Researcher: The target is an N-acetyltransferase, or possibly one domain of it. Our starting design is a 65-residue minibinder.

Target: MMGDRDAVVVRQIVELPDQLDQLLLEAEAEGFEMISVLQDEWRSGANRFERPGEILALATIDGEVAGIGGTTQDFMDSGWLRMRRFYVRPAYRRLGVGRQIALFVLEHAKAFDRPIVLYTAGPEAEAFWPTIGFIPIERDNTTHIFRGKQ

Starting binder: MIDIDKLTPRELKRFVRELNTPELIYLYTKIVEITSPGGTPPIKMTKADRSYLVREIKKLLEERK

The two are predicted to dock like this:
Amino acid sequence: MMGDRDAVVVRQIVELPDQLDQLLLEAEAEGFEMISVLQDEWRSGANRFERPGEILALATIDGEVAGIGGTTQDFMDSGWLRMRRFYVRPAYRRLGVGRQIALFVLEHAKAFDRPIVLYTAGPEAEAFWPTIGFIPIERDNTTHIFRGKQ
Amino acid sequence: MIDIDKLTPRELKRFVRELNTPELIYLYTKIVEITSPGGTPPIKMTKADRSYLVREIKKLLEERK
């Protein structure tokens, strides 16, 4: 059974899984609304991560949902992309889940050669995003940007 | 200009309808659009207050289109 706990599997999802309910319950308990809004916008058709540069990814460990995250078109500037809807279940934190999701999603998004932005808060998150190439920026509703090369 | 970062949840609920469009988008971003794989919510508030504010902000933004 070597590697069962260490095997973070990240994959694109094109339909919301039943396991989203676990993420929803835990995110709401911690005071986050992004998963509830993800579900609402998917069901209404407002956002299904299907435009160029968009992707939604799910992380599992031993078949258990561990986290979610994605990119969409930026709501501030449609020529840009935005990292959105990231949440890692408390039980699966500090196992690299968030990093694996972010790298997976960023690899997809950066191929579209558009600025990729995000809004984050708190010392842990503010320390994390720079480790994968994001830098601070002064822009409305934005804290960090990735401007990778071709 | 209202300094949203200095308002309590009670004050936010009181003044939400008086916020201009940029202020509404800023507040919505702090509540809904945070990207935080393990971060902390930027505004401490109850689920009821959060739900109320999200609903009112979406309504106001839609009405002002």

What is the site like?

Modeller: Helices, strands and loops present an acidic patch at Glu28 and Glu33, basic Arg84 and Arg85, and aromatics including Phe32, Tyr119, Phe128 and Trp129. Every structure here is modelled, so every binding effect is a prediction. Each candidate is compared with the baseline, the best design so far.

Researcher: Binder Glu33 forms salt bridges with target Arg84 and Arg85, while binder Arg50 pairs with target Glu33. Any binding penalty from p.Glu33Arg with p.Arg50Lys?

Modeller: Yes, a large predicted penalty. No reliable pose emerges. Placing arginine against two arginines probably causes repulsion, though lysine may contribute.

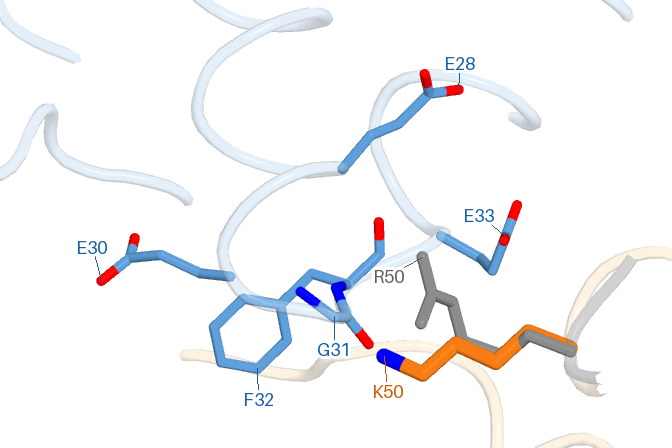
The p.Arg50Lys variant overlaid on the earlier pose near target Glu28 and Glu33, with the old side chain gray, the new orange and target residues blue. In every panel, a dashed line is a polar contact in that particular model; the text counts only contacts that most of the models share.

Researcher: Binder loop residue Pro37 rests on target Phe128 and Trp129. What verdict would you give p.Pro37Ile?

Modeller: Favourable; predicted binding goes up, making this the baseline. Ile37 contacts target Ala125 and Phe128, and its branched hydrocarbon plausibly fits this nonpolar patch better.

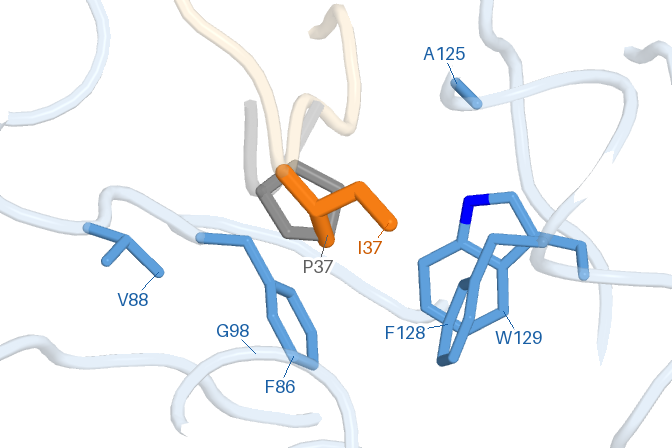
p.Pro37Ile beside target Ala125, Phe128 and Trp129.

Researcher: Binder Ser36 touches target Phe32, and Ser51, in the third helix, grazes target Glu33. Good or bad for binding: p.Ser36Pro with p.Ser51His?

Modeller: Good, by prediction, and both join the baseline. Pro36 packs against target Phe32 and Met34, while His51 hydrogen-bonds to target Glu28 and Glu33. Either loop stiffening or histidine's longer reach could be responsible.

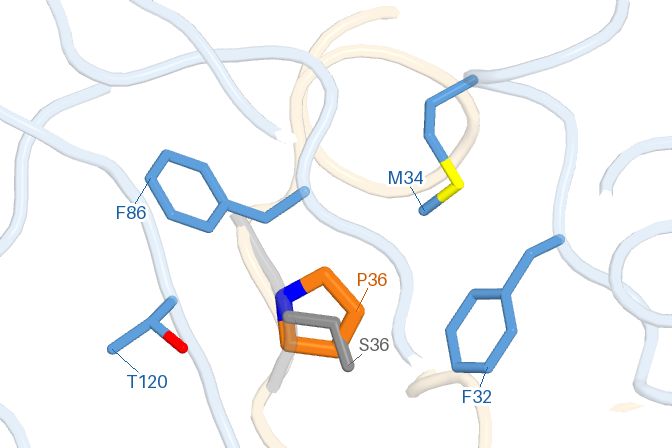
p.Ser36Pro beside target Phe32 and Met34.

Researcher: Binder Glu33 still pairs with the target arginines, and Arg50 now bridges target Glu28 and Glu33. Claim: p.Glu33Asp with p.Arg50Glu binds better than the baseline. Agree?

Modeller: Disagree; it is predicted to bind far worse, with no trustworthy pose. Aspartate may fall short of its partners, and Glu50 would face like charges.

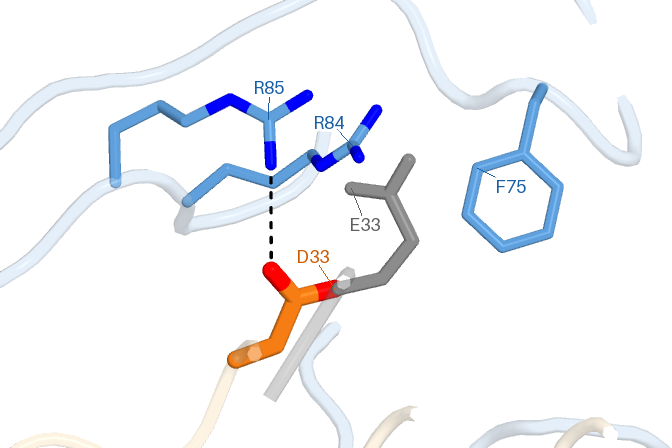
p.Glu33Asp beside target Phe75, Arg84 and Arg85.

Researcher: Binder Ile34 lies against target Phe32 and Tyr119, and His51 bonds to the acidic patch. Would p.Ile34Asn with p.His51Ser mature affinity?

Modeller: No, predicted affinity erodes. Asn34 hydrogen-bonds to target Thr120 and the Ala121 backbone, but Ser51 hardly reaches the target. The new bonds apparently cannot repay the lost packing and histidine contacts.

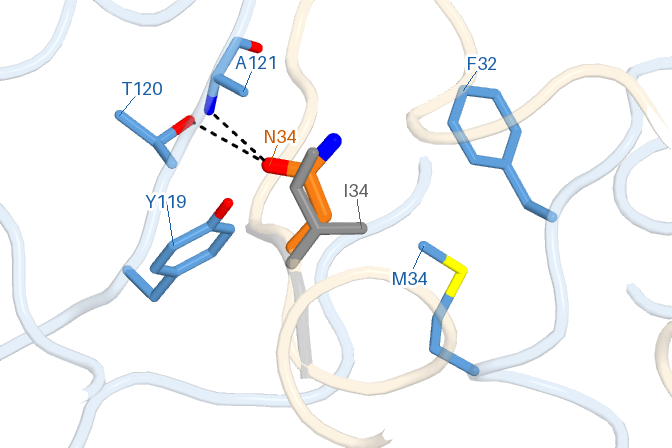
p.Ile34Asn among target Phe32, Tyr119, Thr120 and Ala121.

Researcher: Binder Pro36 covers target Phe32 and Met34, and Arg50 holds both glutamates. Any penalty from p.Pro36Asn with p.Arg50Lys?

Modeller: Yes, a heavy one in the model. Asn36 bonds to target Thr120 and Ala121 but leaves Met34. Lys50 keeps its charge yet makes neither salt bridge, suggesting that arginine's broad, forked tip matters.

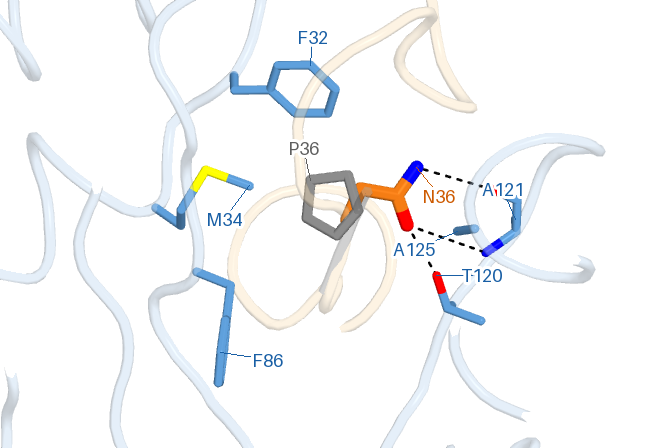
p.Pro36Asn near target Phe32, Met34, Thr120 and Ala121.

Researcher: Binder Ile37 now contacts target Phe128 and Trp129. Your verdict on p.Ile37Val, with p.Arg50Ile at the acidic patch?

Modeller: Unfavourable; computed binding goes down. Val37 keeps both aromatic contacts and adds target Gly98. Ile50 retains packing but cannot form salt bridges, the likelier cost.

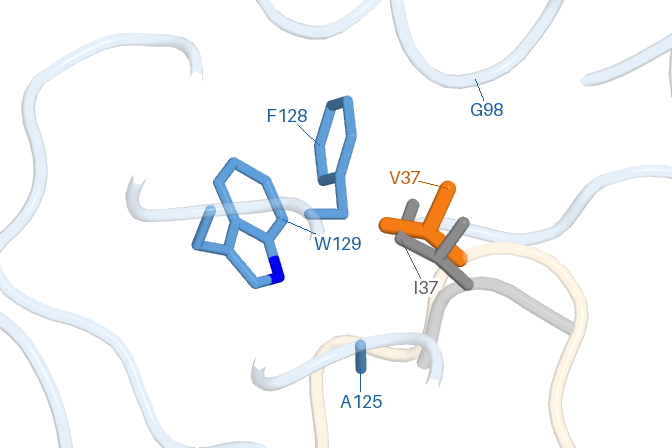
p.Ile37Val near target Gly98, Phe128 and Trp129.

Researcher: Binder Val32, in the second helix, sits against target Glu33 and Val37, its backbone bonding to Arg85. Good or bad: p.Val32Tyr, with p.Arg50Tyr opposite the glutamates?

Modeller: Very bad, as predicted, and the pose becomes uncertain. Two bulky rings may crowd the interface, and a positive charge is lost.

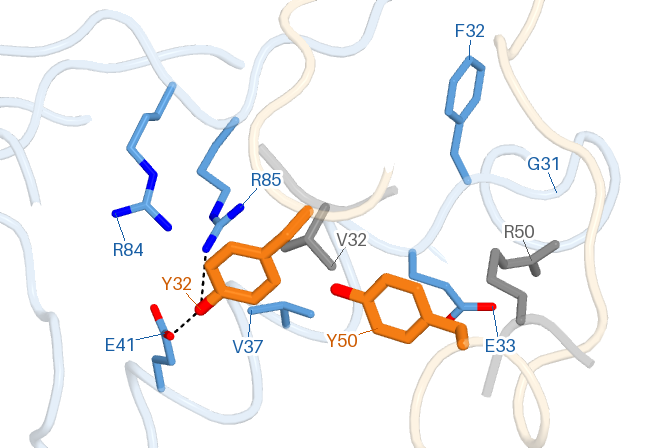
p.Val32Tyr and p.Arg50Tyr near target Glu33, Val37 and Arg85.

Researcher: Binder Gly38 only brushes target Arg93, while Arg50 grips the acidic patch. Claim: p.Gly38Asp with p.Arg50Tyr beats the baseline. Agree?

Modeller: Disagree; expected binding is far weaker, again without a dependable pose. The shared Tyr50 is suspect, although losing glycine could also strain the loop.

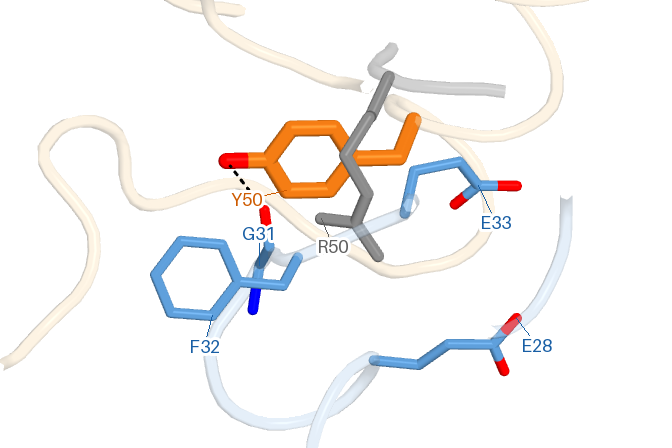
p.Arg50Tyr near target Glu28, Gly31 and Glu33.

Researcher: Binder Pro42 skims target Ala121. Would p.Pro42Ala, with p.Arg50Lys at the salt-bridging position, be affinity-maturing?

Modeller: No, modelled affinity falls. Ala42 stays peripheral. Lys50 bonds to the target's Gly31 backbone but again forms no salt bridge, which may explain the decline.

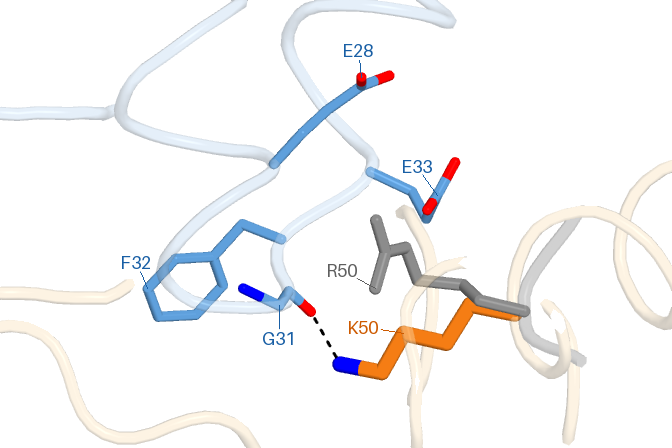
p.Arg50Lys near target Glu28, Gly31 and Glu33.

Researcher: Binder Ile25 lightly touches target Phe75, Met76 and Asn141, and Ile31 grazes target Glu33. Any penalty from p.Ile25Met with p.Ile31Gln?

Modeller: Yes, a penalty is predicted. Met25 packs against target Phe75, Gln31 remains marginal, and binder Val32 loses contact with target Glu33. These shifts offer no clear explanation.

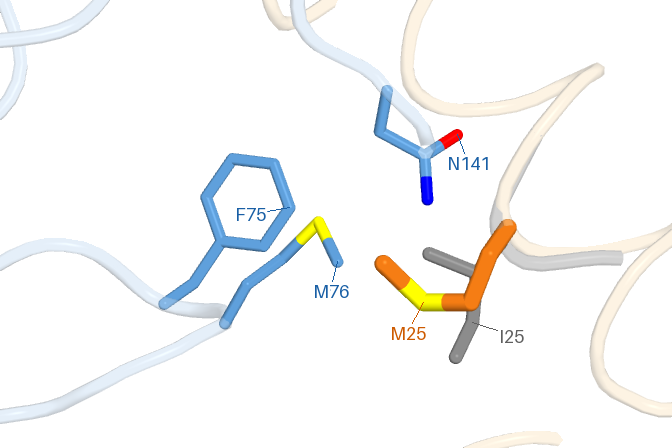
p.Ile25Met near target Phe75, Met76 and Asn141.

Researcher: Binder Tyr26 brushes target Tyr119 and Asn141, and Pro41 rests on target Gly31 and Phe32. Your verdict on p.Tyr26Ala with p.Pro41Glu?

Modeller: Neutral; predicted binding is about flat, so the baseline stands. Ala26 scarcely touches the target and Glu41 makes no lasting contact. Neither original side chain seems essential.

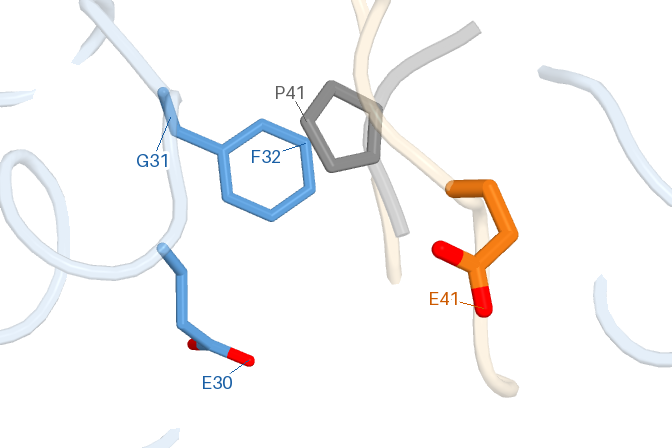
p.Pro41Glu near target Glu30, Gly31 and Phe32.

Researcher: Binder Pro41 and Arg50 both contact target Gly31. Good or bad: p.Pro41Tyr with p.Arg50Trp?

Modeller: Bad, by a wide predicted margin. Tyr41 bonds to the target's Glu30 backbone and Trp50 to that of Gly31. Such bonds probably cannot replace arginine's charge pairing.

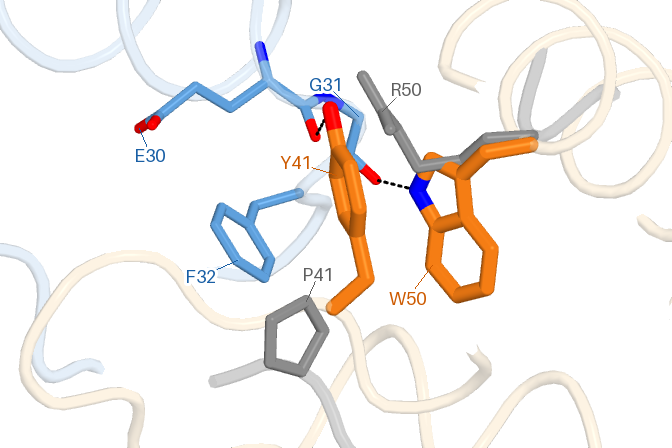
p.Arg50Trp and p.Pro41Tyr near target Glu30, Gly31 and Phe32, with the old binder overlaid on the new pose.

Researcher: In the binder's third helix, Lys47 grazes target Glu28 and Val54 packs against target Glu33. Claim: p.Lys47Trp with p.Val54Ala binds better. Agree?

Modeller: Disagree; it is computed to bind much worse. Trp47 contacts target Glu28 and bonds to Glu33, and Ala54 keeps its contact. However, binder Arg50 loses its bonds to Glu28, so the large ring may be displacing it.

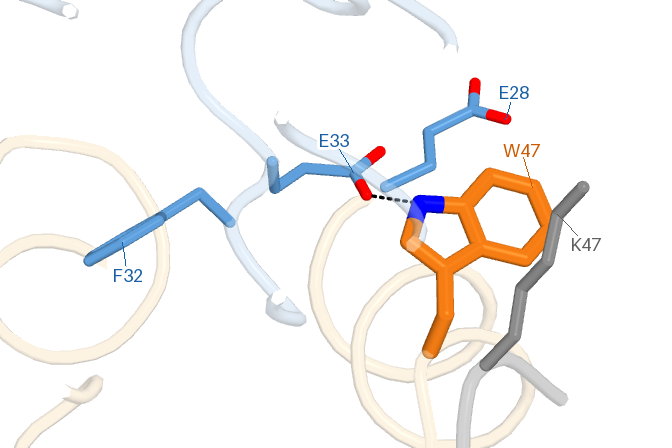
p.Lys47Trp near target Glu28, Phe32 and Glu33.

Researcher: Binder Ile25 still sits loosely by target Phe75, Met76 and Asn141. Would p.Ile25Leu mature affinity?

Modeller: No, predicted affinity stays about level, and the baseline keeps isoleucine. Leu25 only grazes target Asn141, so this similar side chain probably changes little at the interface's edge.

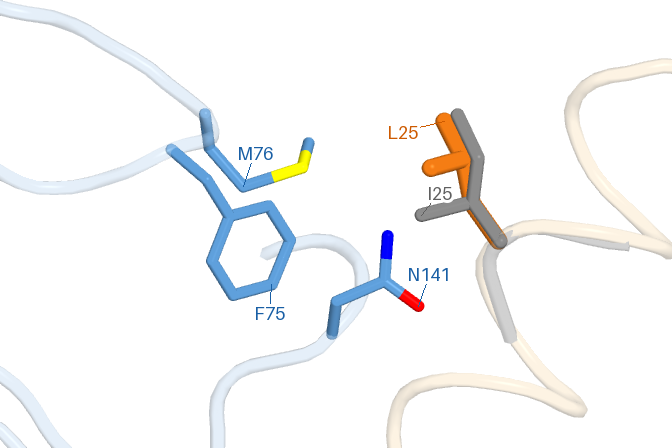
p.Ile25Leu near target Phe75, Met76 and Asn141.

Researcher: Binder Ile34 packs against target Phe32 and Tyr119, and Thr40 skims Phe32. Any penalty from p.Ile34Pro with p.Thr40Ser?

Modeller: None; it's a predicted bonus, and both enter the baseline. Pro34 keeps the Tyr119 contact, Ser40 stays peripheral, and binder Thr35 gains hydrogen bonds to target Thr120 and Trp129. Proline may preshape the loop, but those bonds also appeared with Asn34, so they alone cannot explain the gain.

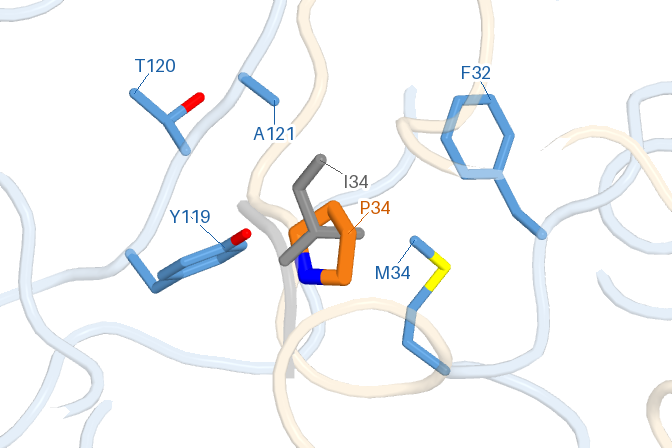
p.Ile34Pro near target Phe32, Tyr119 and Thr120.

Researcher: Which design is best overall?

Modeller: That one, carrying p.Ile34Pro, p.Ser36Pro, p.Pro37Ile, p.Thr40Ser and p.Ser51His. It is predicted to bind far better than the start, with a confidently modelled interface.

Final binder: MIDIDKLTPRELKRFVRELNTPELIYLYTKIVEPTPIGGSPPIKMTKADRHYLVREIKKLLEERK

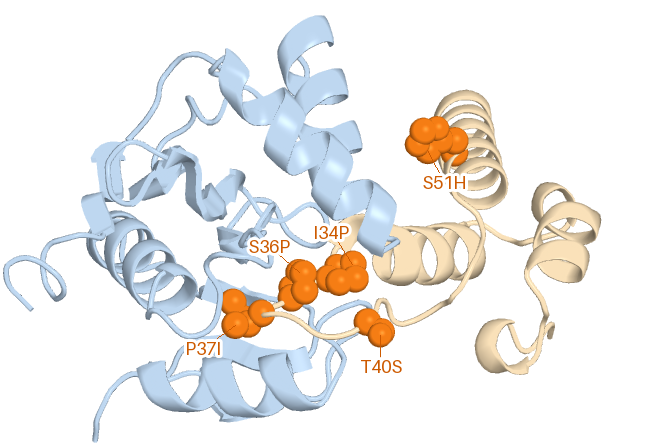
The final complex, with the target pale blue, the binder pale orange and side chains differing from the start as orange spheres.

Researcher: What does this target want from a binder?

Modeller: The predictions favour complementary charges flanking a compact, mostly nonpolar loop. On the binder, keep Glu33 facing the target's arginines, and Arg50, supported by Lys47 and His51, facing its glutamates. In the loop, they favour Thr35 hydrogen-bonding to target Tyr119, Thr120 and Trp129, prolines on either side, and Ile37 against target Phe128.

They disfavour like charges facing each other, asparagine at binder positions 34 or 36, and bulky aromatics at 32, 47 or 50. Every candidate replacing Arg50 is predicted to bind worse, even with lysine. All these warnings come from paired replacements, so individual blame remains an inference.